User: What surface does this antibody cover on its target, the nuclear transport factor 2 family protein from Trueperaceae bacterium? Here are the sequences, with antibody residues numbered sequentially along each chain.
Target: MNDGDTNDIDSARRDRRTRAVRRYFDACNAASRSIFAEVLRADCVHYFPPNAGGPYRSRDAIADLWIGFVRAVGSSWTIDRLVCDGVQAVVEWTHFKPDAGEHIRGSEWYEFDDDDMIVGIWAHYASARDVERPANQLEGFPYEEQGYPSAPPPLDDAALASRREATGRA
Starting heavy and light chains: VH: EVKLVESGGGLVQPGGSLSLSCAASGFTFSSYWMTWVRQPPGKALEWLALIRDAFNGYTTEYSASVKGRFTISRDNSQSILYLQMNALRAEDSATYYCTRNWFGGYYMDYWGQGTTLTVSS VL: DIQMTQSPASLSVSVGETVTITCRATKNIKRLLAWYQQKQGRSPQLLVYAADFLEDGVPSRFSGSGSGTQFSLRINSLQSEDFGNYYCQHYSKKGYTFGGGTKLEIK

Backbone model:
């Protein structure tokens, strides 16, 4: 089993875990507890930088946080880069807060259990928080020229429908 | 259960000073923005000052009506919010409320019961 | 500077009636608006945030609406416990502005 079968098994696990992370962002954007339940283990822990709140020690607490931001400021999220080696994943993300006229960029590490459920999320912000700036991101990096979004992309119809049910807004 | 309890109100002469405090419990105090709001007898609510969370470096903002006279501060080890009020005037007579903001700032989701300041000769 | 103009300043109504209170901002504030209820002799309590979301525990007879510069709070089938003062508020990361308030009185 040191041939193409082993490589196919490794690639399949990598693909499933990549899809789990993409689906986690779908859950955030749809404000959908049922989608969170597809990808987060019930005892999943989400860690944040010092003084940024948390940790959030359950799937329900994580869902409450993100659904709260969708309600409060119309939040949406993008995956700007994703790397997965089949064991762990890393995302570079943007959190748009359109009602507040701002966005925050950062990265997250993901760990999985043997059923490919997310069990741990570690957030790393690209900069210190500065309320005077509309974007909290790396200094001097040419985001737009490098293909990063500067405004939230449209959500698909399924996400908009789910978000309207959960929040009463588009 | 989130709880906010103000204290330190009383009677003060014009030009005097007074410090209010607000004891907070039931939440991770340093992770939330806190504010002071006042209400003169029979009048509308007026926002006075905010102090941000640890992530935002505990920075402050003041309304024009109190900037330079009032100072908001916090003791995160004891979970106490303060308002130092100097150069008090008759128009500062009001009930003063301590409030917590929803996570990351924004609207005021919890209010204390208030403490009353009277500035009178 | 954003100013919030709230109307009416007072309103006398009977239990069971439907009431609408309005709030106008001098600039587009999107949906960054809250409504607070203050019963006689009590501290304010949050009713509505982000223009149209009810805070947990608020009866469904309350509803908020609007965006931009025009906002409303509606109370269907008014109850005796609903009398008191109502305040709209613009919230931002640098400060807050309350409306002048609406006193809701029993007729």
């Amino acid at each position: 089993m040191n041939d193409g079968d082993t490589n196919d098994i490794d690639s399949a696990r990598r693909d499933r875990r990549t899809r789990a992370v993409r689906r986690y962002f779908d859950a955030c954007n749809a404000a959908s507890r049922s989608i969170f339940a597809e990808v987060l283990r019930a005892d999943c822990v989400h860690y944040f930088p010092p003084n940024a709140g948390g940790p959030y020690r359950s799937r329900d607490a994580i869902a409450d946080l993100w659904i709260g931001f969708v309600r409060a400021v119309g939040s949406s999220w993008t995956i700007d880069r994703l790397v997965c080696d089949g064991v762990q994943a890393v995302v570079e993300w943007t959190h748009f807060k359109p009602d507040a006229g701002e966005h925050i960029r950062g990265s997250e590490w993901y760990e999985f259990d043997d059923d490919d459920m997310i069990v741990g999320i570690w957030a790393h912000y690209a900069s210190a928080r500065d309320v005077e700036r509309p974007a909290n991101q790396l200094e001097g990096f040419p985001y737009e020229e490098q293909g990063y979004p500067s405004a939230p992309p449209p959500l698909d119809d399924a996400a908009l429908a789910s978000r309207r049910e959960a929040t009463g807004r588009a | 259960e989130v709880k906010l309890v103000e204290s330190g109100g009383g009677l003060v002469q014009p030009g005097g000073s007074l410090s209010l405090s607000c004891a907070a419990s039931g939440f991770t105090f340093s992770s939330y923005w806190m504010t002071w709001v006042r209400q003169p007898p029979g009048k509308a609510l007026e926002w006075l000052a905010l102090i941000r969370d640890a992530f935002n470096g505990y920075t402050t903002e003041y309304s024009a009506s109190v900037k330079g006279r009032f100072t908001i501060s916090r003791d995160n080890s004891q979970s106490i919010l303060y308002l130092q009020m100097n150069a008090l005037r008759a128009e500062d007579s009001a009930t003063y409320y301590c409030t917590r903001n929803w996570f990351g700032g924004y609207y005021m989701d919890y209010w204390g019961q208030g403490t009353t300041l009277t500035v009178s000769s | 500077d954003i100013q919030m103009t709230q109307s009416p300043a007072s309103l006398s109504v009977s239990v069971g009636e439907t009431v609408t209170i309005t709030c106008r901002a001098t600039k587009n504030i999107k949906r960054l608006l809250a409504w607070y209820q203050q019963k006689q002799g009590r501290s304010p309590q949050l009713l509505v945030y982000a223009a149209d979301f009810l805070e947990d525990g608020v009866p469904s007879r309350f509803s908020g609406s609007g965006s931009g510069t025009q906002f409303s709070l509606r109370i269907n089938s008014l109850q005796s416990e609903d009398f008191g003062n109502y305040y709209c508020q613009h919230y931002s990361k640098k400060g807050y502005t309350f409306g002048g308030g609406t006193k809701l009185e029993i007729k």

Advisor: It covers a mixed surface. The heavy chain faces the target's loop from Pro49 to Gly53, the helix carrying Leu65, Gly68, Phe69 and Ala72, and Tyr125 and Arg129 nearby. The light chain sits over target Arg71, Asp99, Glu132 and Arg169. So nonpolar patches lie beside charged ones. The structures are models, and every effect on binding discussed here is a computed interface score, not a laboratory measurement.

User: Take heavy Phe55 to Met, heavy Phe103 to Pro, heavy Tyr107 to Asn and light Leu32 to Ile together. Is this variant predicted to strengthen or weaken binding to the target?

Advisor: Predicted to weaken it, by a large margin, so the parent sequence stays the starting one. There, heavy Phe55 packs against target Ala52, Tyr125 and Arg129, and heavy Phe103 against Ala52, Gly53, Leu65 and Phe69. Light Leu32 packs on Asp99, while heavy Tyr107 only grazes Ala72. The variant's binding arrangement can't be modelled with confidence. Proline's rigidity in the heavy CDR-H3 loop may contribute, but the four mutations can't be separated.

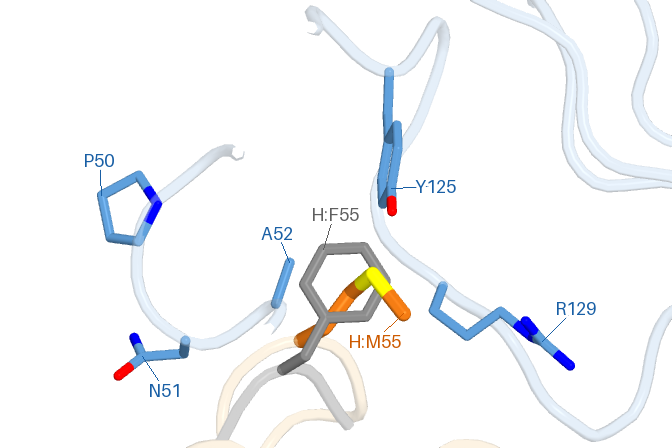
Heavy Phe55 to Met, with the old side chain gray, the new one orange and target residues Asn51, Ala52, Tyr125 and Arg129 among those in blue. In every panel, a dashed line is a polar contact in that particular model; the description keeps to bonds found in a majority of the models.

User: What about heavy Tyr106 to Ala alone? Does it compromise predicted binding relative to the parent sequence?

Advisor: Yes, it compromises it severely in the prediction, and the mutation is dropped. Tyr106, in CDR-H3, packs on target Val73. Alanine removes the aromatic ring, and the model no longer settles on a reliable placement. Since this is the only change, the loss traces to position 106, probably because the small side chain leaves that contact unfilled.

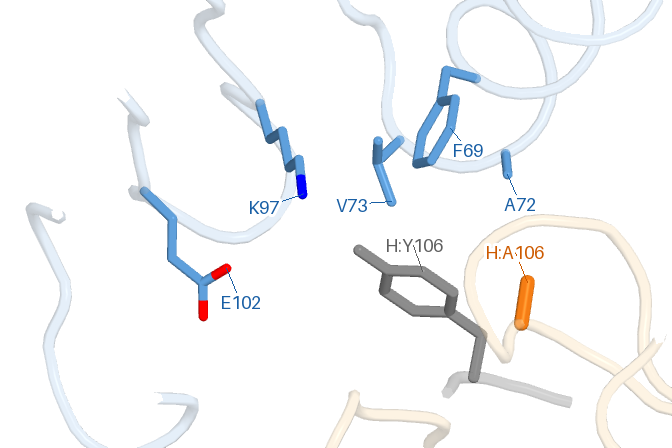
Heavy Tyr106 to Ala, near target Phe69, Ala72 and Val73.

User: Now heavy Arg52 to Ser, heavy Tyr106 to Arg, heavy Tyr107 to Phe and light Phe53 to Leu. Does the set undermine what the parent sequence is predicted to do well?

Advisor: Yes, the prediction is that it undermines it badly, and the parent sequence is unchanged. Heavy Arg52 packs on target Val131, heavy Tyr106 on Val73, and light Phe53 on Arg71, Thr167 and Arg169; heavy Tyr107 has only a marginal contact with Ala72. No trustworthy interface remains to compare. A charged arginine replacing Tyr106 beside nonpolar Val73 is a plausible problem, though the mutations aren't tested apart.

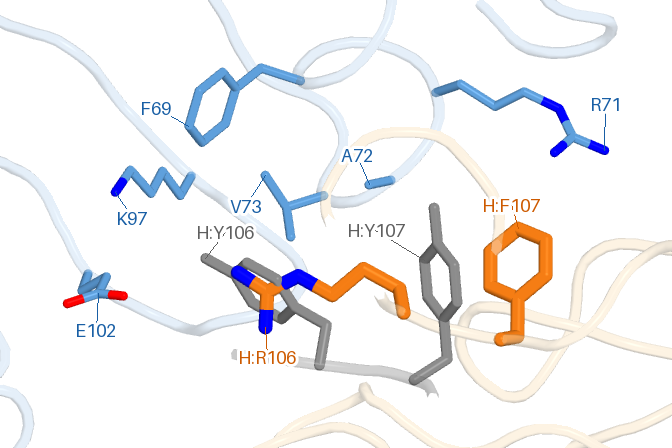
Heavy Tyr106 to Arg and Tyr107 to Phe, near target Phe69, Ala72 and Val73.

User: Consider heavy Tyr106 to Asp with light Leu32 to Gln, Asp52 to Asn and Phe53 to Arg. Is this variant predicted to strengthen or weaken binding?

Advisor: Predicted to weaken it, again by a large margin; none of these mutations is kept. In the parent sequence, light Asp52 forms a salt bridge with target Arg169, and light Phe53 packs on Arg71, Thr167 and Arg169. Light Leu32 lies against Asp99, and heavy Tyr106 against Val73. The variant's pose is too uncertain to read contacts from. Charge may matter: asparagine gives up a negative charge near Arg169, while Arg53 adds a positive one. No single mutation can be blamed.

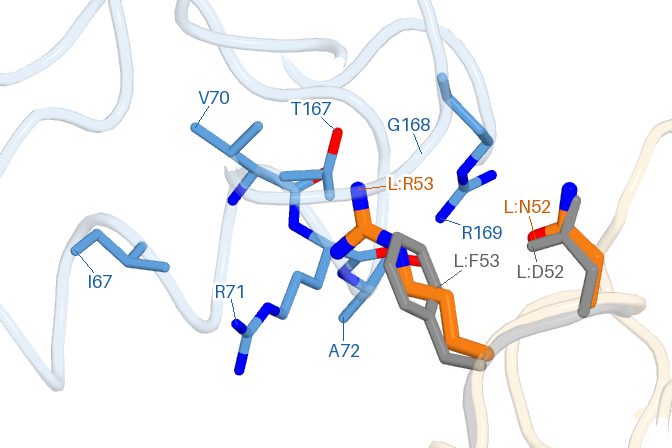
Light Phe53 to Arg and Asp52 to Asn, laid onto the earlier design's pose, near target Arg71, Thr167 and Arg169.

User: Does light Tyr91 to Gln compromise predicted binding relative to the parent sequence?

Advisor: No, it roughly matches it in the prediction, so the parent sequence stays. Tyr91, in CDR-L3, makes only slight contact with target Ala72, and Gln91 makes no steady one. Elsewhere, light Arg31 gains a salt bridge with Asp99, while heavy Phe103 stops packing on Gly53. The small original contact probably explains why the swap costs little.

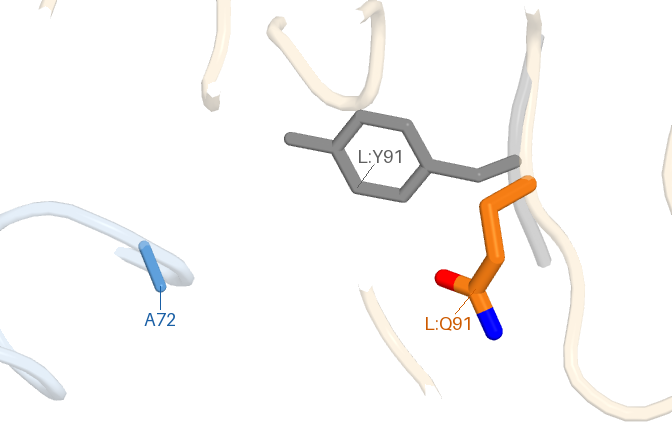
Light Tyr91 to Gln, beside target Ala72.

User: And heavy Trp102 to Ser with light Ala50 to Gln? Does the pair undermine what the parent sequence is predicted to do well?

Advisor: Yes, it undermines it heavily, according to the prediction, and neither mutation carries forward. Heavy Trp102 packs on target Gly68, Phe69 and Ala72, and light Ala50 also packs on Ala72. With the pair, the modelled docking becomes unreliable. Serine is small and polar where a broad aromatic ring had covered the helix, a likely handicap. This variant doesn't show how much glutamine adds.

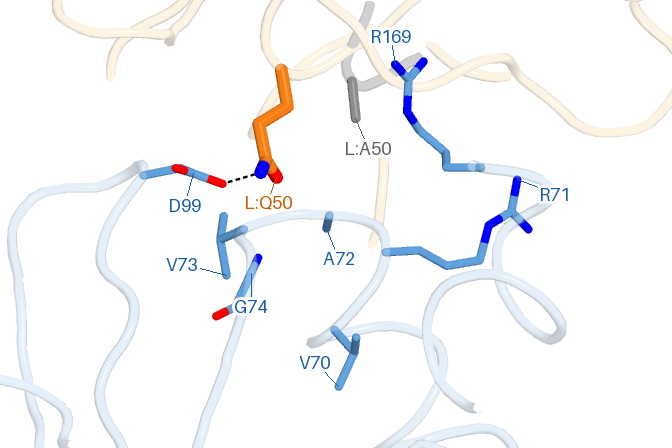
Light Ala50 to Gln, near target Arg71, Ala72 and Arg169.

User: Then heavy Trp102 to Gly by itself: is it predicted to strengthen or weaken binding?

Advisor: Predicted to weaken it greatly, so Trp102 stays. Its packing against target Gly68, Phe69 and Ala72 depends on a side chain that glycine lacks, and no dependable pose emerges. With nothing else altered, the predicted loss belongs to this position. The missing aromatic surface is the likely reason.

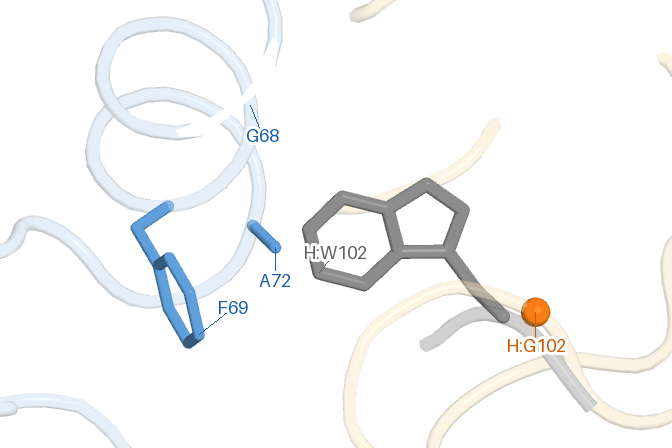
Heavy Trp102 to Gly, near target Gly68, Phe69 and Ala72.

User: Does combining heavy Gly104 to Glu with light Tyr49 to Phe compromise predicted binding?

Advisor: No, it's a large predicted improvement, and both mutations enter the parent sequence. Gly104 has no steady target contact; Glu104 packs on Phe69 and forms salt bridges with Lys97 and Arg129, despite lying near like-charged Glu102. Light Phe49 keeps Tyr49's packing on Arg71. Heavy Trp33 also gains packing on Val131, while heavy Phe103 loses Ala52 and Gly53. The new opposite-charge pairings probably help, but the two mutations are not isolated.

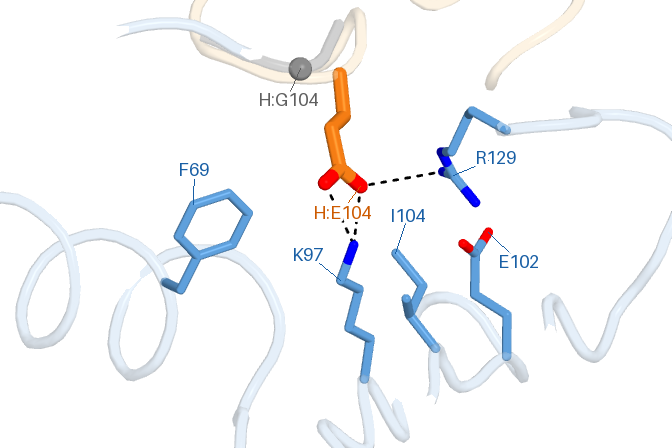
Heavy Gly104 to Glu, near target Phe69, Lys97, Glu102 and Arg129.

User: From there, take heavy Phe55 to Trp, heavy Phe103 to Asn, light Asp52 to Phe and light Leu54 to Met. Does this undermine what the parent sequence is predicted to do well?

Advisor: Yes, the prediction is that it undermines it, and the parent sequence stays put. Trp55 still packs on target Tyr125 and Arg129 and adds Ile104 and Ala128, but it loses Asn51 and Ala52. Heavy Asn103 keeps Phe69 and loses Leu65. Light Phe52 packs on Arg169, where Asp52 touches only lightly; position 54 has no steady contact either way. Polar Asn103 is a plausible mismatch for the nonpolar helix surface, but the cause isn't isolated.

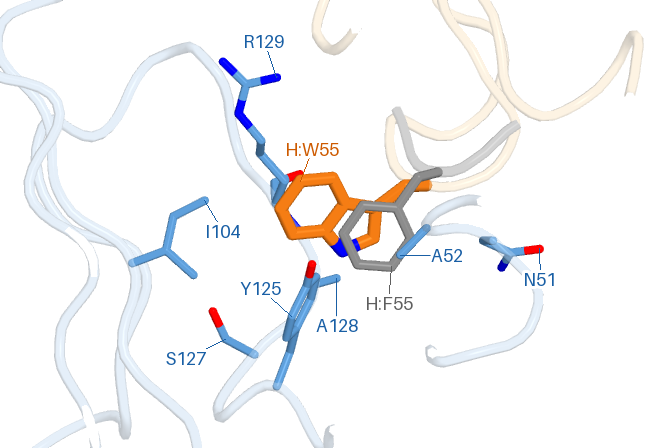
Heavy Phe55 to Trp, near target Asn51, Ala52, Ile104, Tyr125 and Arg129.

User: Is heavy Phe103 to Leu predicted to strengthen or weaken binding?

Advisor: Predicted to strengthen it, and Leu103 joins the parent sequence. Phe103 packs on target Leu65 and Phe69; Leu103 keeps only Phe69. Meanwhile light Arg31 packs on Arg169, despite the like charges, and light Ala50 makes a hydrogen bond to Arg169 through its own backbone. Leucine remains nonpolar, which suits Phe69, but these contacts don't clearly explain the gain.

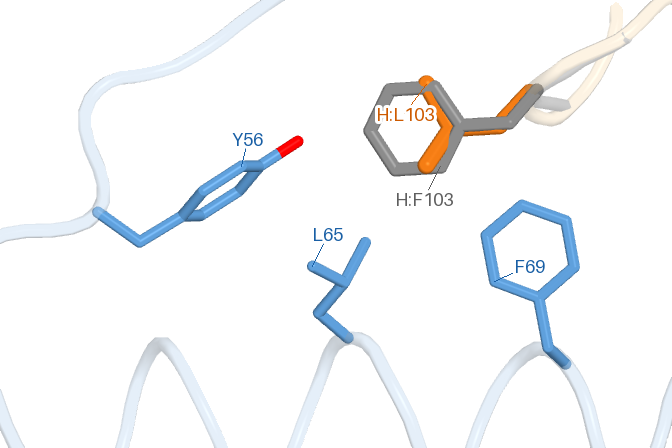
Heavy Phe103 to Leu, near target Leu65 and Phe69.

User: Does heavy Phe55 to Val compromise predicted binding relative to this parent sequence?

Advisor: No, it about matches it in the prediction, so Phe55 is retained. Val55 keeps the backbone-to-backbone hydrogen bond with target Asn51 and packing on Asn51, Ala52 and Arg129, but loses Tyr125 and Ala128. Heavy Ser31 gains a hydrogen bond to Gly53's backbone, while heavy Asn56 and Glu104 lose packing on Arg129. A smaller nonpolar side chain seems sufficient here.

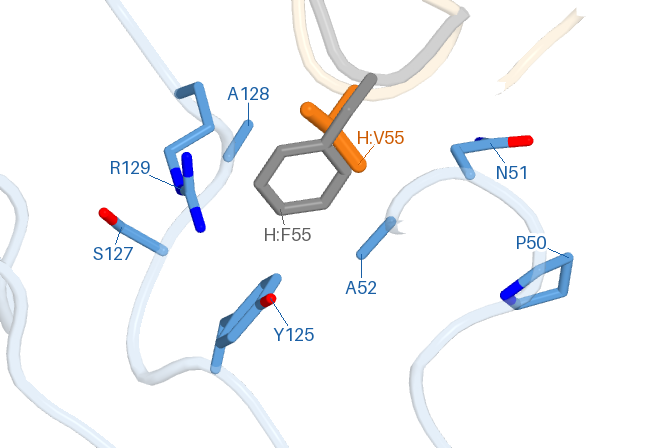
Heavy Phe55 to Val, near target Asn51, Ala52, Tyr125 and Arg129.

User: Next, heavy Ser31 to Gly, Ala54 to Gly, Asn56 to Tyr and Trp102 to Tyr. Does the combination undermine what the parent sequence is predicted to do well?

Advisor: No, it builds on it, with a predicted improvement, and all four mutations are carried forward. Tyr56 retains packing on target Arg129 and adds a hydrogen bond to it. Tyr102 keeps Gly68 but gives up Phe69 and Ala72, while heavy Tyr106 gains Phe69 and heavy Leu103 gains Gly68. Gly31 and Gly54 make only light contacts, and heavy Glu104 loses packing on Arg129. Tyr56's added polar contact may help, but credit can't be divided among the four.

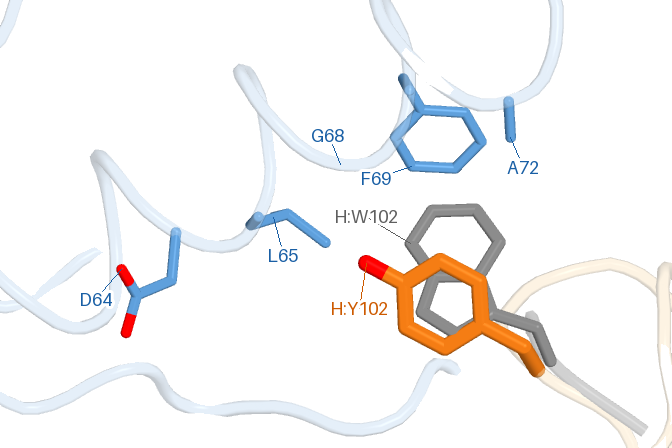
Heavy Trp102 to Tyr, near target Leu65, Gly68, Phe69 and Ala72.

User: Are heavy Phe55 to Arg and Tyr106 to Met together predicted to strengthen or weaken binding?

Advisor: Predicted to weaken it, so both are left out. Arg55 keeps packing on target Ala52, Tyr125 and Arg129, but loses Pro49 and exchanges its backbone hydrogen bond with Asn51 for one with Arg129. Met106 keeps Val73 but loses Phe69 and Ala72. Heavy Tyr102 also loses Gly68, while heavy Thr28 gains Gly53. Arg55 places like charge near Arg129, a likely penalty, although Met106 may share responsibility.

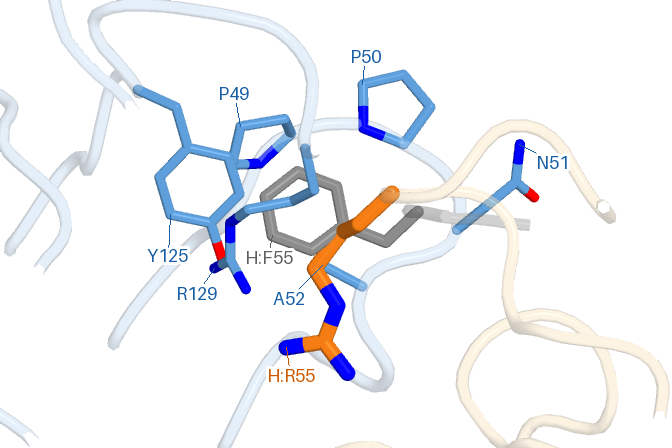
Heavy Phe55 to Arg, near target Pro49, Asn51, Ala52, Tyr125 and Arg129.

User: Does heavy Asp53 to Thr, Phe55 to Lys, Tyr58 to Ser and Leu103 to Phe, as one set, compromise predicted binding?

Advisor: Yes, it compromises it by a large predicted margin, leaving the parent sequence intact. Lys55 packs on target Asn51, Ala52 and Arg129, but loses Pro49, Tyr125 and the backbone bond with Asn51. Thr53 and Ser58 lose their predecessors' faint contacts with Asn51, and heavy Ser30 loses its hydrogen bond there. Phe103 actually adds Leu65 to Gly68 and Phe69. Lys55's positive charge near Arg129 is a plausible liability, but the damage can't be assigned to it alone.

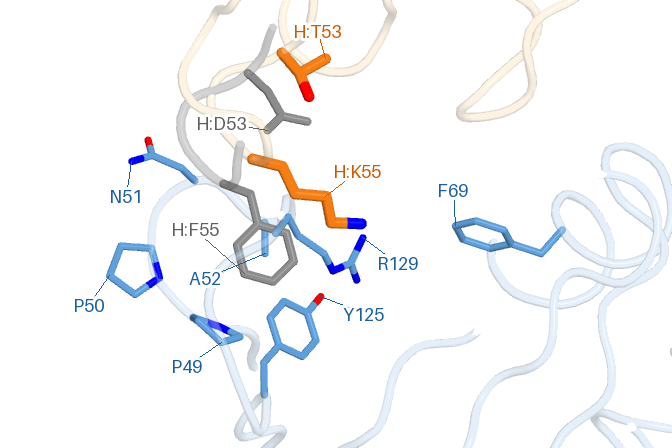
Heavy Phe55 to Lys and Asp53 to Thr, near target Pro49, Asn51, Ala52 and Arg129.

User: What of heavy Gly54 to Ile with light Ala50 to Leu? Does this undermine what the parent sequence is predicted to do well?

Advisor: Yes, the prediction is that it undermines it greatly, and neither is adopted. Heavy Gly54 lightly touches target Asn51; light Ala50 lightly touches Arg71, Ala72 and Arg169. Their replacements yield no confidently modelled interface. Both are much bulkier, so crowding is possible, but the pair doesn't reveal which one matters more.

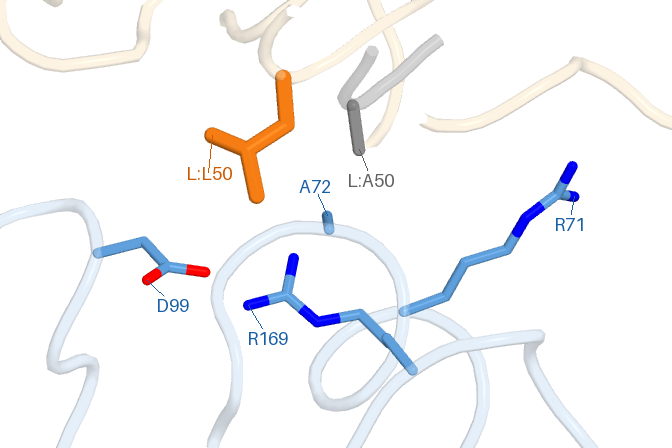
Light Ala50 to Leu, near target Arg71, Ala72 and Arg169.

User: Is light Phe53 to Leu, alone, predicted to strengthen or weaken binding?

Advisor: Neither; predicted binding stays about the same, and Phe53 remains in the parent sequence. Leu53 still packs on target Arg71 and Arg169, losing only Thr167. Another nonpolar side chain apparently serves nearly as well here.

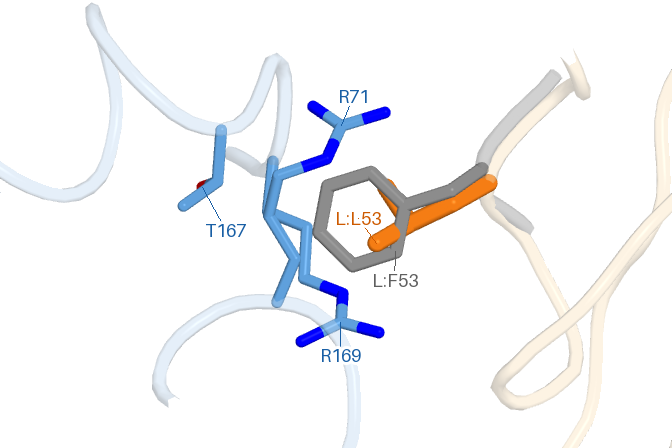
Light Phe53 to Leu, near target Arg71, Thr167 and Arg169.

User: Now heavy Tyr56 to Trp, heavy Leu103 to Pro, light Asp52 to Trp and light Leu54 to Phe. Does the group compromise predicted binding?

Advisor: Yes, it compromises it by a large predicted margin, and the parent sequence stands. Trp56 adds packing on target Asp130 and Val131 but loses Tyr56's hydrogen bond to Arg129. Pro103 keeps Phe69, gains Ala72 and loses Gly68. Light Trp52 gains Gly168 and a backbone hydrogen bond with Arg169, but loses Asp52's salt bridge there; light Phe54 also packs on Arg169. Losing that charge pairing may hurt, yet the added contacts leave the size of the drop unexplained.

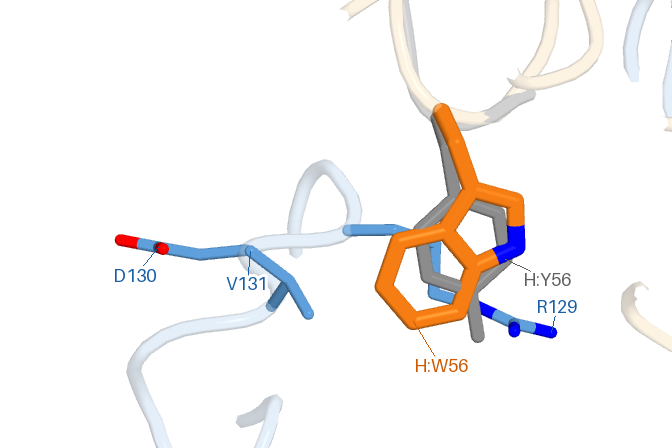
Heavy Tyr56 to Trp, near target Arg129, Asp130 and Val131.

User: Which sequence is the overall best, and what does this target want from a binder?

Advisor: The best is the parent sequence carrying heavy Gly31, Gly54, Tyr56, Tyr102, Leu103 and Glu104, plus light Phe49. It is predicted to be far better than the start.
Best heavy and light chains: VH: EVKLVESGGGLVQPGGSLSLSCAASGFTFSGYWMTWVRQPPGKALEWLALIRDGFYGYTTEYSASVKGRFTISRDNSQSILYLQMNALRAEDSATYYCTRNYLEGYYMDYWGQGTTLTVSS VL: DIQMTQSPASLSVSVGETVTITCRATKNIKRLLAWYQQKQGRSPQLLVFAADFLEDGVPSRFSGSGSGTQFSLRINSLQSEDFGNYYCQHYSKKGYTFGGGTKLEIK

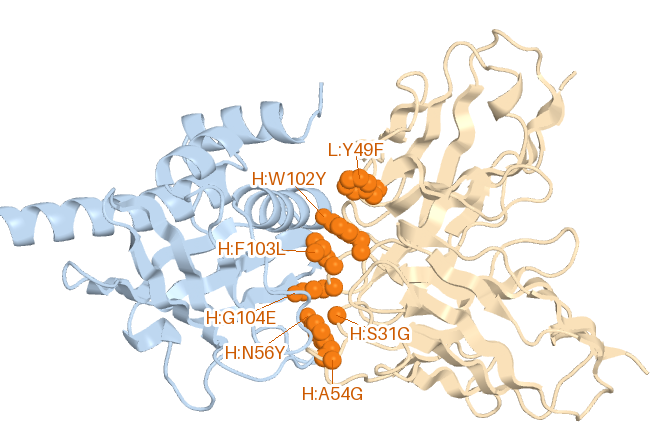
The whole final complex, with the target pale blue, the antibody pale orange and side chains changed from the start as orange spheres.

User: So which positions carry the interface, and what should a designer avoid?

Advisor: The predictions favor aromatic side chains at heavy 102 and 106, over the target's Gly68-to-Val73 helix. Gly102 and Ala106 each fail badly alone, while Tyr102 appears in a successful combination. At heavy 103, leucine is favored over phenylalanine in a direct swap; proline and asparagine appear only in losing combinations.

Heavy 55 wants a nonpolar side chain that preserves contact with target Asn51 and Ala52. Phenylalanine and valine score alike, while arginine and lysine, near Arg129, occur only in losing sets. Heavy Glu104 suits target Lys97 and Arg129, and heavy Tyr56 suits Arg129, though both arrived with other mutations.

On the light chain, keeping Asp52 opposite target Arg169 is sensible, as every replacement occurs in a losing group. Position 53 accepts phenylalanine or leucine; arginine there is suspect but not isolated. Small Ala50 also looks prudent, since glutamine and leucine both appear in failed pairs. Position 91 is more forgiving. Above all, the predictions favor matching nonpolar surface with nonpolar side chains and charge with opposite charge, not simply adding bulk.